# Nanobody substitutions against a HigA family antidote protein

One glutamate stands out on the target, a HigA family addiction module antidote protein from Pseudomonas. It sits on a helix where acidic and hydrophobic side chains meet, and it touches three residues of the starting nanobody. Every structure and binding outcome here is computed, and none comes from a measurement.

Target sequence: MKTNGMRPVHPGEVLHEEFLLELGITPTTLARALKVSVPTVNDIIRERRDVSADMAIRLARYFGTSADFWMNLQSACALATAYAANGEQIVHEVEPLAGRG

Starting nanobody: EVQLLESGGGLVQPGGSLRLSCAASGFRFAFNRMSWVRQAPGKGPEWVSGINQDSGSIYYADSVKGRFTISRDNSKNTLYLQMNSLRAEDTAVYYCAKVPPAGDWTDLSYRGQGTLVTVSS

Predicted structure:
């Protein structure tokens, strides 16, 4: 069942609220630890930048998650966003392959 | 507010099995590491098992390896501990704990009220 209308959880929200605030880590401290720029971290937290595979690996190493944890959040967010924006249009304009539905 | 409610404890004979459950609310369960900790009468807390956010990393204390299985169902906000081949030394209050996203797996800052497991003839 599709969850139309639900707000997708961006990985930046999870990073900020479930990790940084909980651990008392600033975006500047995180950027330094991850060896990336501060704008990169800030843009992810502000949900203006996707978590790349490279960033997912850095976050996983630093926090002890899997890299897939971050990539799956990003993928789920991207799909939810795309369904909300374009889902009905795509269903109308793309016909299923015959015999499969 | 973080709420953790353990259940499934009881009296069981040596060699028996129990399945503990922990219902979580007040936080986003799927995004947090979880653990089981136990405390035997007159002793300090002993970490039992931990599981990361997506079950990709699972850890056990040596005393329970091969007998206990931790799992989680993120769609139900529930943590589980399957305990097999129980021994008298497994007698304890078992606590479900929300573990900080990084650092020490044995942090007990957020735990439930516990469920008593008694293994006795």

Residues are numbered sequentially along each chain, without an antibody numbering scheme. The glutamate is target E18, and its binder partners are R28, F31 and N32 in CDR1, the first of three binding loops. Each round makes one substitution in the current lead, initially the starting nanobody.

## Round 1: F31R

Problem: Does F31R leave the binder's predicted affinity intact?

Solution: No, predicted affinity drops sharply. In CDR1, F31 rests against target V9, V14, E18, F69 and L73, whereas the arginine variant has no reliable pose. This mostly hydrophobic patch probably suits a phenyl ring better than a charged group.

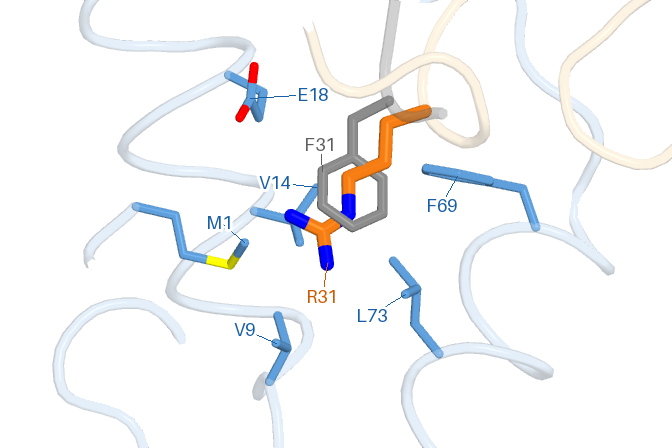
F31R near target V9, V14, E18, F69 and L73, with the old side chain gray, the new one orange and target residues blue. Here and below, any dashes link polar atoms that lie close in one sampled model; the description keeps to bonds found in a majority of the models.

## Round 2: R28M

Problem: Is it correct to say that R28M outperforms the current lead in predicted binding?

Solution: No, it is predicted to underperform by far. Binder R28 forms salt bridges with target E13, E17 and E18. Methionine is long but uncharged, which may explain why the variant cannot be placed with confidence.

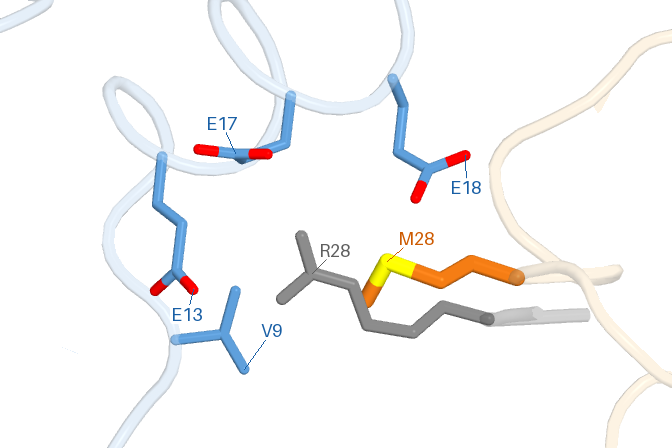
R28M beside target E13, E17 and E18.

## Round 3: Q53W

Problem: Say whether Q53W raises predicted binding.

Solution: It doesn't; it lowers predicted binding greatly. Q53, in CDR2, lies against target F69, and with tryptophan no dependable pose emerges. The bulky indole may fit this spot poorly.

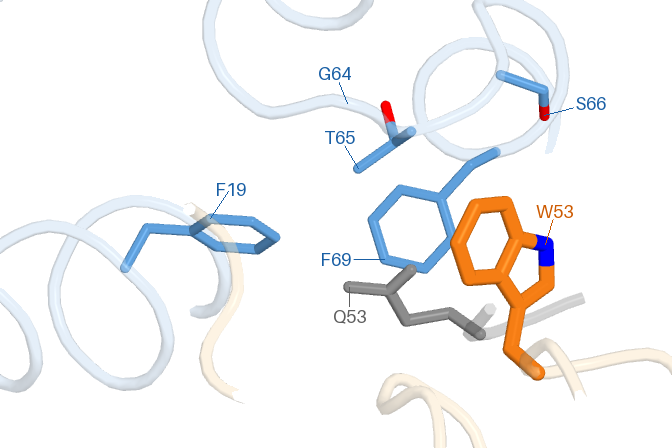
Q53W near target F19, S66 and F69.

## Round 4: R28Y

Problem: If we swap in R28Y, does the modelled binder hold onto the target any differently?

Solution: Yes, it is predicted to lose much of its hold, and its placement becomes uncertain. Tyrosine can donate a hydrogen bond, but that seems a poor replacement for arginine's salt bridges to target E13, E17 and E18.

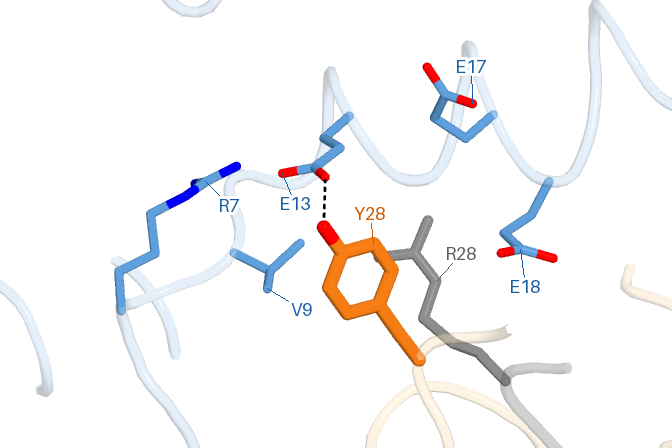
R28Y with target E13, E17 and E18.

## Round 5: F31M

Problem: Determine whether predicted binding rises after F31M.

Solution: No, predicted binding falls steeply, and the variant has no trustworthy pose. Methionine is hydrophobic, but its flexible chain probably covers target V9, V14, F69 and L73 less well than the flat ring does.

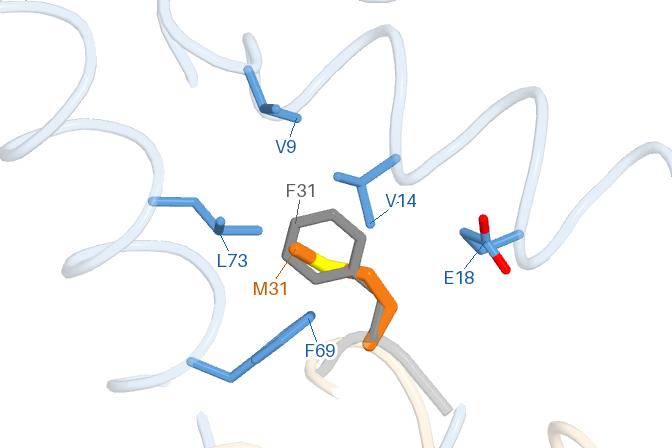
F31M among target V9, V14, E18, F69 and L73.

## Round 6: P100R

Problem: Does P100R favour predicted binding or disfavour it?

Solution: It favours predicted binding. In CDR3, P100 only grazes target L23, whereas R100 hydrogen bonds to the backbone of target E22. Arginine has reach and donor groups that proline lacks, a likely source of the gain. P100R is carried forward into the current lead.

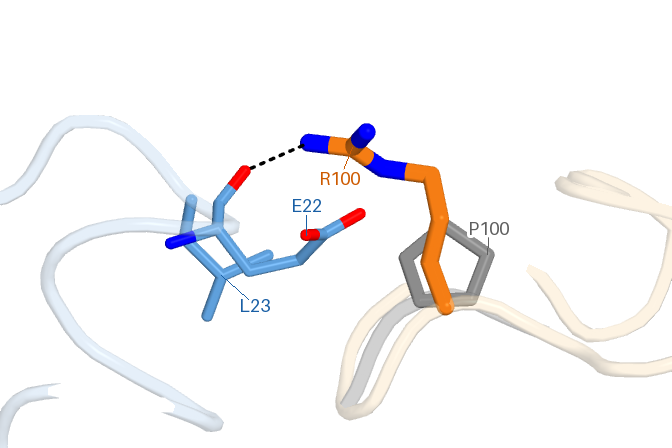
P100R beside target E22 and L23.

## Round 7: Q53N

Problem: Does Q53N leave predicted affinity intact?

Solution: No, predicted affinity drops a long way, and the pose is unresolved. Asparagine keeps glutamine's amide but is one carbon shorter, so it may not reach target F69 in the same way.

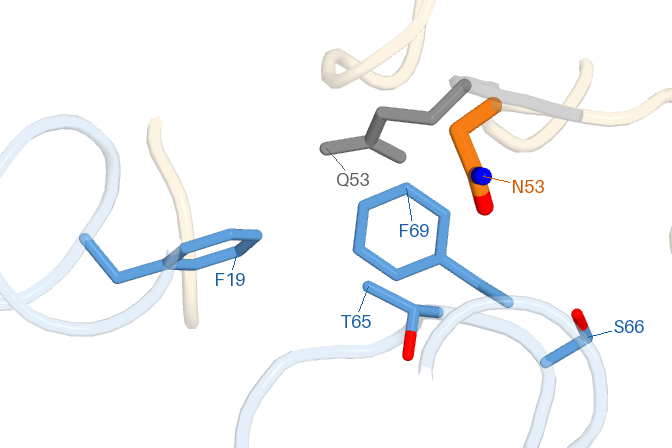
Q53N near target F19, S66 and F69.

## Round 8: F31M

Problem: With R100 now in the binder, is it correct to say that F31M outperforms the current lead in predicted binding?

Solution: No, it is again predicted to underperform badly. This time a pose is available: M31 keeps contact with target V14, E18, F69 and L73 but misses V9. Binder R28 gains packing against target E13, which apparently cannot make up for the missing ring.

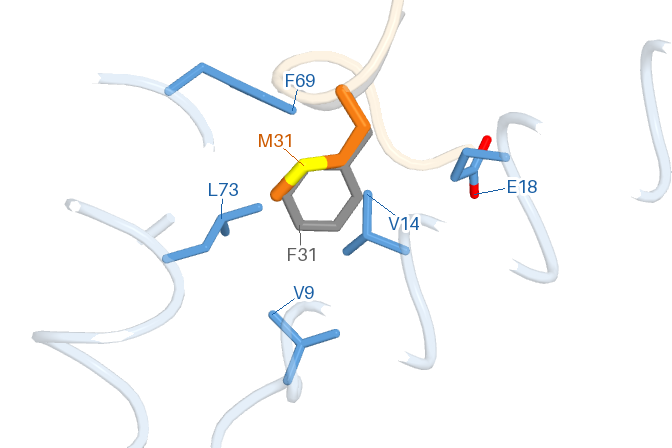
F31M with target V9, V14, E18, F69 and L73.

## Round 9: D54L

Problem: Say whether D54L raises predicted binding.

Solution: It doesn't; computed binding is far weaker. D54, in CDR2, hydrogen bonds to target S66. Leucine's side chain cannot make that bond, which may be why the variant finds no convincing pose.

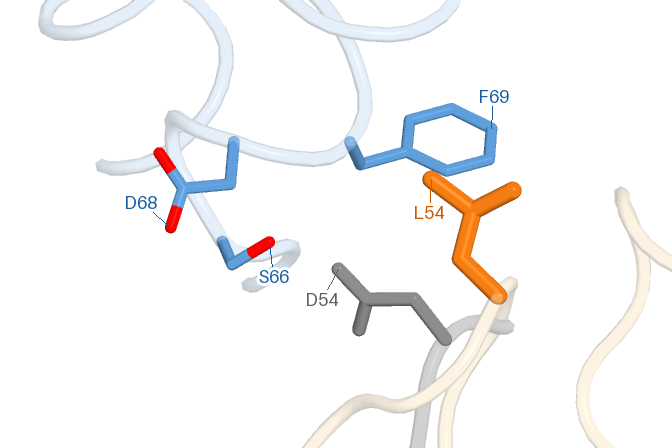
D54L laid onto the earlier design's pose, near target S66, D68 and F69.

## Round 10: N52T

Problem: If we swap in N52T, does the modelled binder hold on any differently?

Solution: Yes, its predicted hold is much weaker. N52, in CDR2, only brushes target G64 and S66, yet the threonine variant cannot be placed reliably. Such light contacts do not explain the loss, though threonine's branching might disturb the loop.

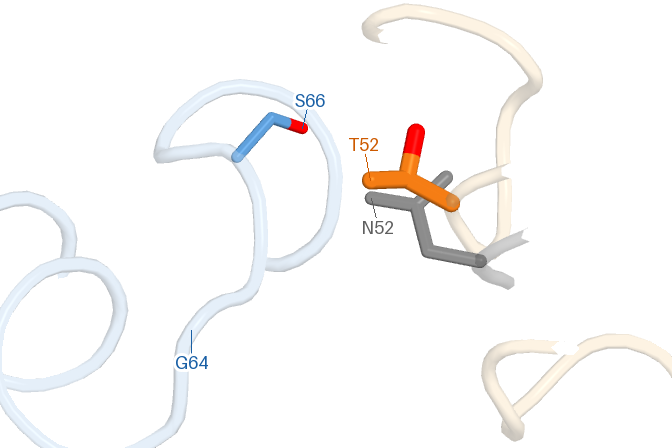
N52T beside target G64 and S66.

## Round 11: G56S

Problem: Determine whether predicted binding rises after G56S.

Solution: Yes, predicted binding rises. G56, in CDR2, has no consistent contact with the target, and S56 just skims target S66. That hardly explains the gain; serine may steady the loop by being less flexible than glycine. G56S joins P100R in the current lead.

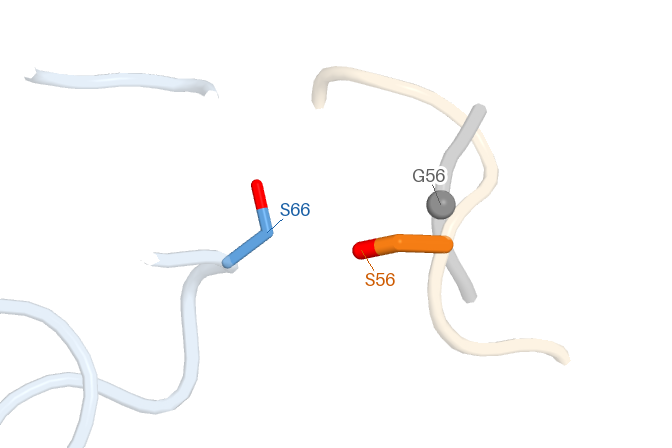
G56S beside target S66.

## Round 12: P101E

Problem: Does P101E favour predicted binding or disfavour it?

Solution: It strongly disfavours predicted binding. Like proline, E101 in CDR3 sits against target F19, E22 and L23. However, binder R100 loses its hydrogen bond to the target E22 backbone, and binder A102 loses contact with target F63. Proline's rigid ring probably positions both neighbours, and an added negative charge may also be unwelcome here.

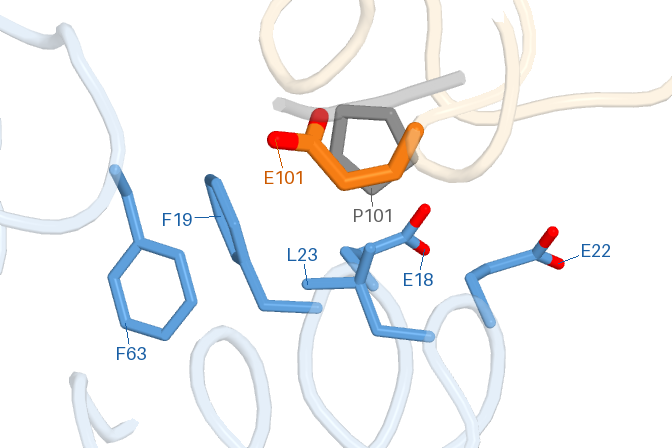
P101E near target F19, E22, L23 and F63.

## Round 13: D54I

Problem: Does D54I leave predicted affinity intact?

Solution: No, predicted affinity drops heavily, and no clear pose remains. Isoleucine, like leucine, has no side-chain oxygen to accept a hydrogen bond from target S66, so the cause is plausibly the same.

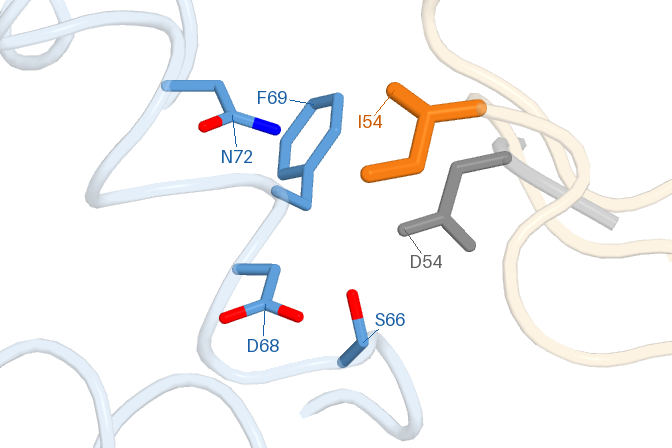
D54I near target S66, D68, F69 and N72.

## Round 14: R28K

Problem: Is it correct to say that R28K outperforms the current lead in predicted binding?

Solution: No, it is predicted to underperform. K28 leans against target E18 but makes none of arginine's salt bridges to E13, E17 and E18. The setback is milder than with methionine or tyrosine, suggesting that positive charge helps, while arginine's broad guanidinium group is better at bridging the glutamates.

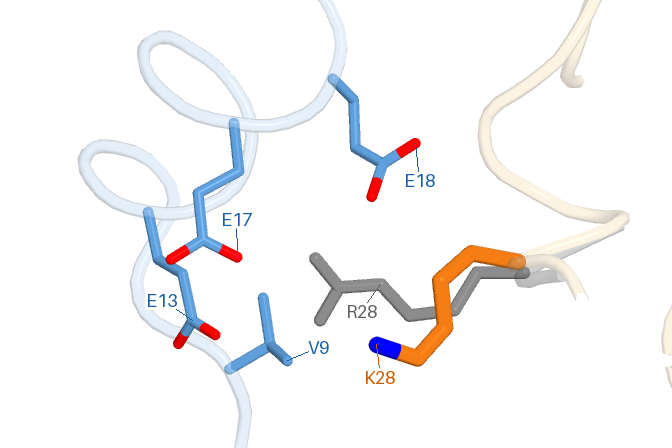
R28K beside target E13, E17 and E18.

## Round 15: P101I

Problem: Say whether P101I raises predicted binding.

Solution: It doesn't; it lowers predicted binding greatly. I101 still meets target F19, E22 and L23, but hydrogen bonds vanish from binder N32 to target E18 and from binder R100 to the target E22 backbone. Binder R28 gains packing against target E18 while losing its salt bridge to E17. Since isoleucine is uncharged, altered loop shape is a likelier cause than charge for both losses at this position.

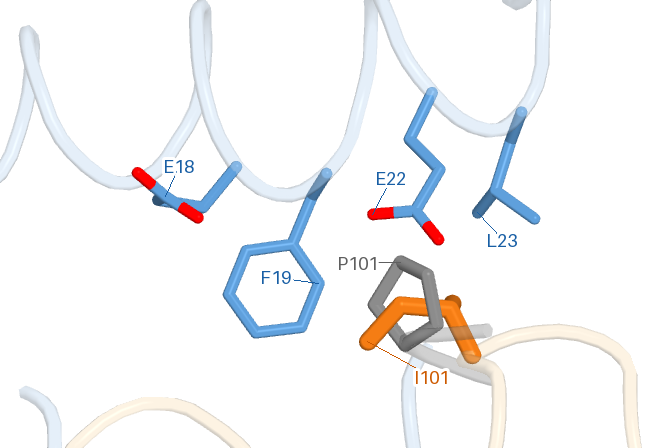
P101I among target E18, F19, E22 and L23.

## Round 16: K98R

Problem: If we swap in K98R, does the modelled binder hold on any differently?

Solution: Not really; predicted binding is about the same. K98, in CDR3, forms a salt bridge with target E22 in the starting design but scarcely reaches it in the current lead. R98 has no persistent target contact, so little seems to be at stake. The current lead keeps lysine.

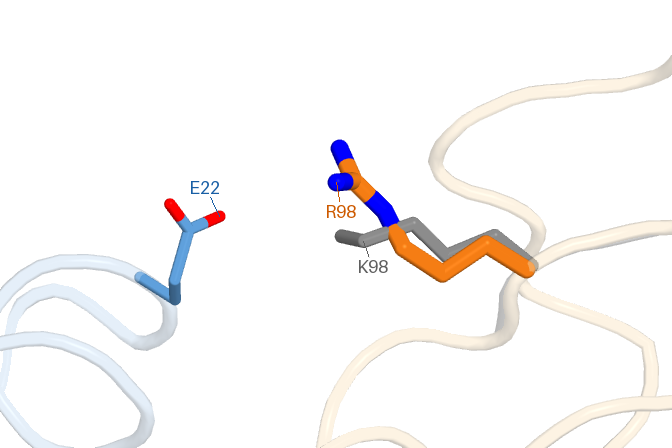
K98R near target E22.

## Round 17: Q53F

Problem: Determine whether predicted binding rises after Q53F.

Solution: No, predicted binding falls sharply. A ring might seem a natural partner for target F69, which Q53 touches, but the variant has no credible pose. Together with the tryptophan and asparagine results, this suggests that the spot suits glutamine's length and slim shape.

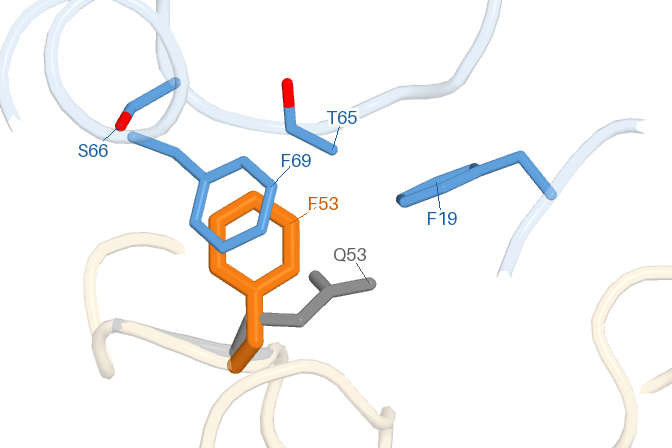
Q53F laid onto the earlier design's pose, near target F19, S66 and F69.

## Round 18: D54Y

Problem: Does D54Y favour predicted binding or disfavour it?

Solution: It strongly disfavours predicted binding, and the pose is left in doubt. Tyrosine can hydrogen bond, but its hydroxyl sits beyond a bulky ring, probably too far out to reproduce aspartate's bond to target S66.

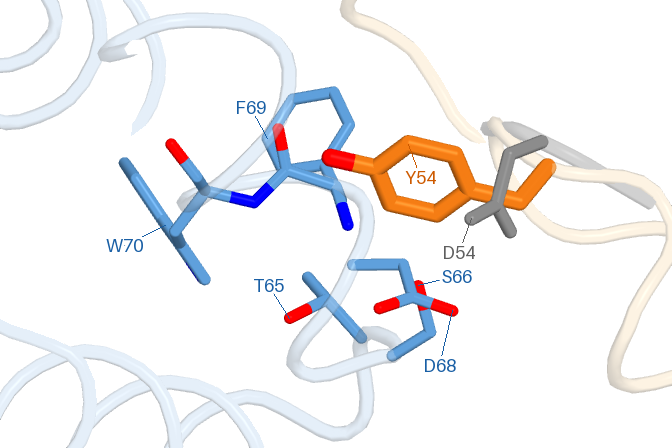
D54Y laid onto the earlier design's pose, near target S66, D68 and F69.

## Round 19: F31W

Problem: Does F31W leave predicted affinity intact?

Solution: No, predicted affinity drops steeply. W31 retains contact with target V9, V14, E18 and F69 but loses L73, and binder R28 loses its salt bridge to target E17. The larger ring may sit differently and shift CDR1.

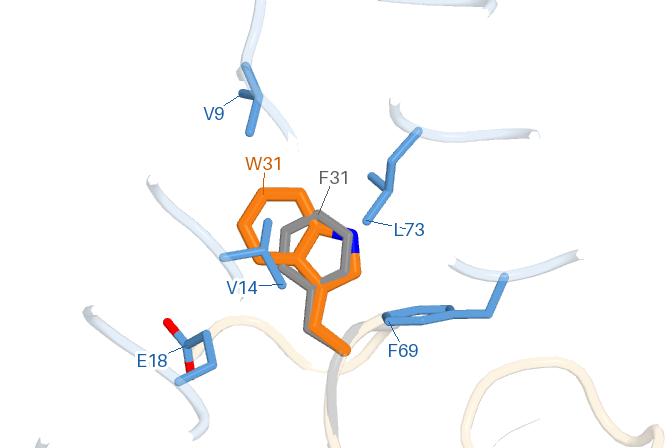
F31W among target V9, V14, E18, F69 and L73.

## What this target wants from a binder

The best design in the series carries G56S/P100R. Its predicted binding is far better than the starting nanobody's, and its interface is modelled with moderate confidence.

Final nanobody: EVQLLESGGGLVQPGGSLRLSCAASGFRFAFNRMSWVRQAPGKGPEWVSGINQDSSSIYYADSVKGRFTISRDNSKNTLYLQMNSLRAEDTAVYYCAKVRPAGDWTDLSYRGQGTLVTVSS

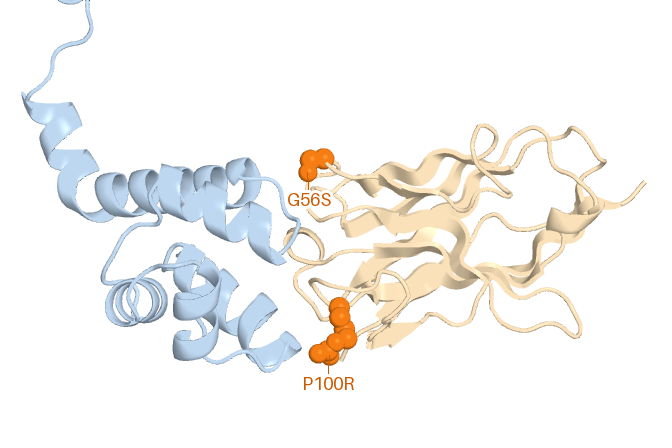
The final complex, with the target pale blue, the binder pale orange and the G56S/P100R side chains as orange spheres.

In CDR1, the predictions favour arginine at 28 to bridge target E13, E17 and E18, and phenylalanine at 31 to cover target V9, V14, F69 and L73. In CDR2, they favour glutamine at 53 against target F69 and aspartate at 54 bonding to target S66, supported by asparagine at 52 and serine at 56. In CDR3, they favour arginine at 100 reaching the target E22 backbone and proline at 101 against target F19, E22 and L23. Binder N32 and A102 also contact target E18 and F63, respectively, though neither is varied here.

The predictions argue against removing the charge at binder position 28, putting hydrophobic or aromatic side chains at 53 or 54, and giving up proline's rigidity at 101. Even the conservative R28K, F31M, F31W, N52T and Q53N weaken predicted binding, so this site appears to demand a close match in shape as well as chemistry.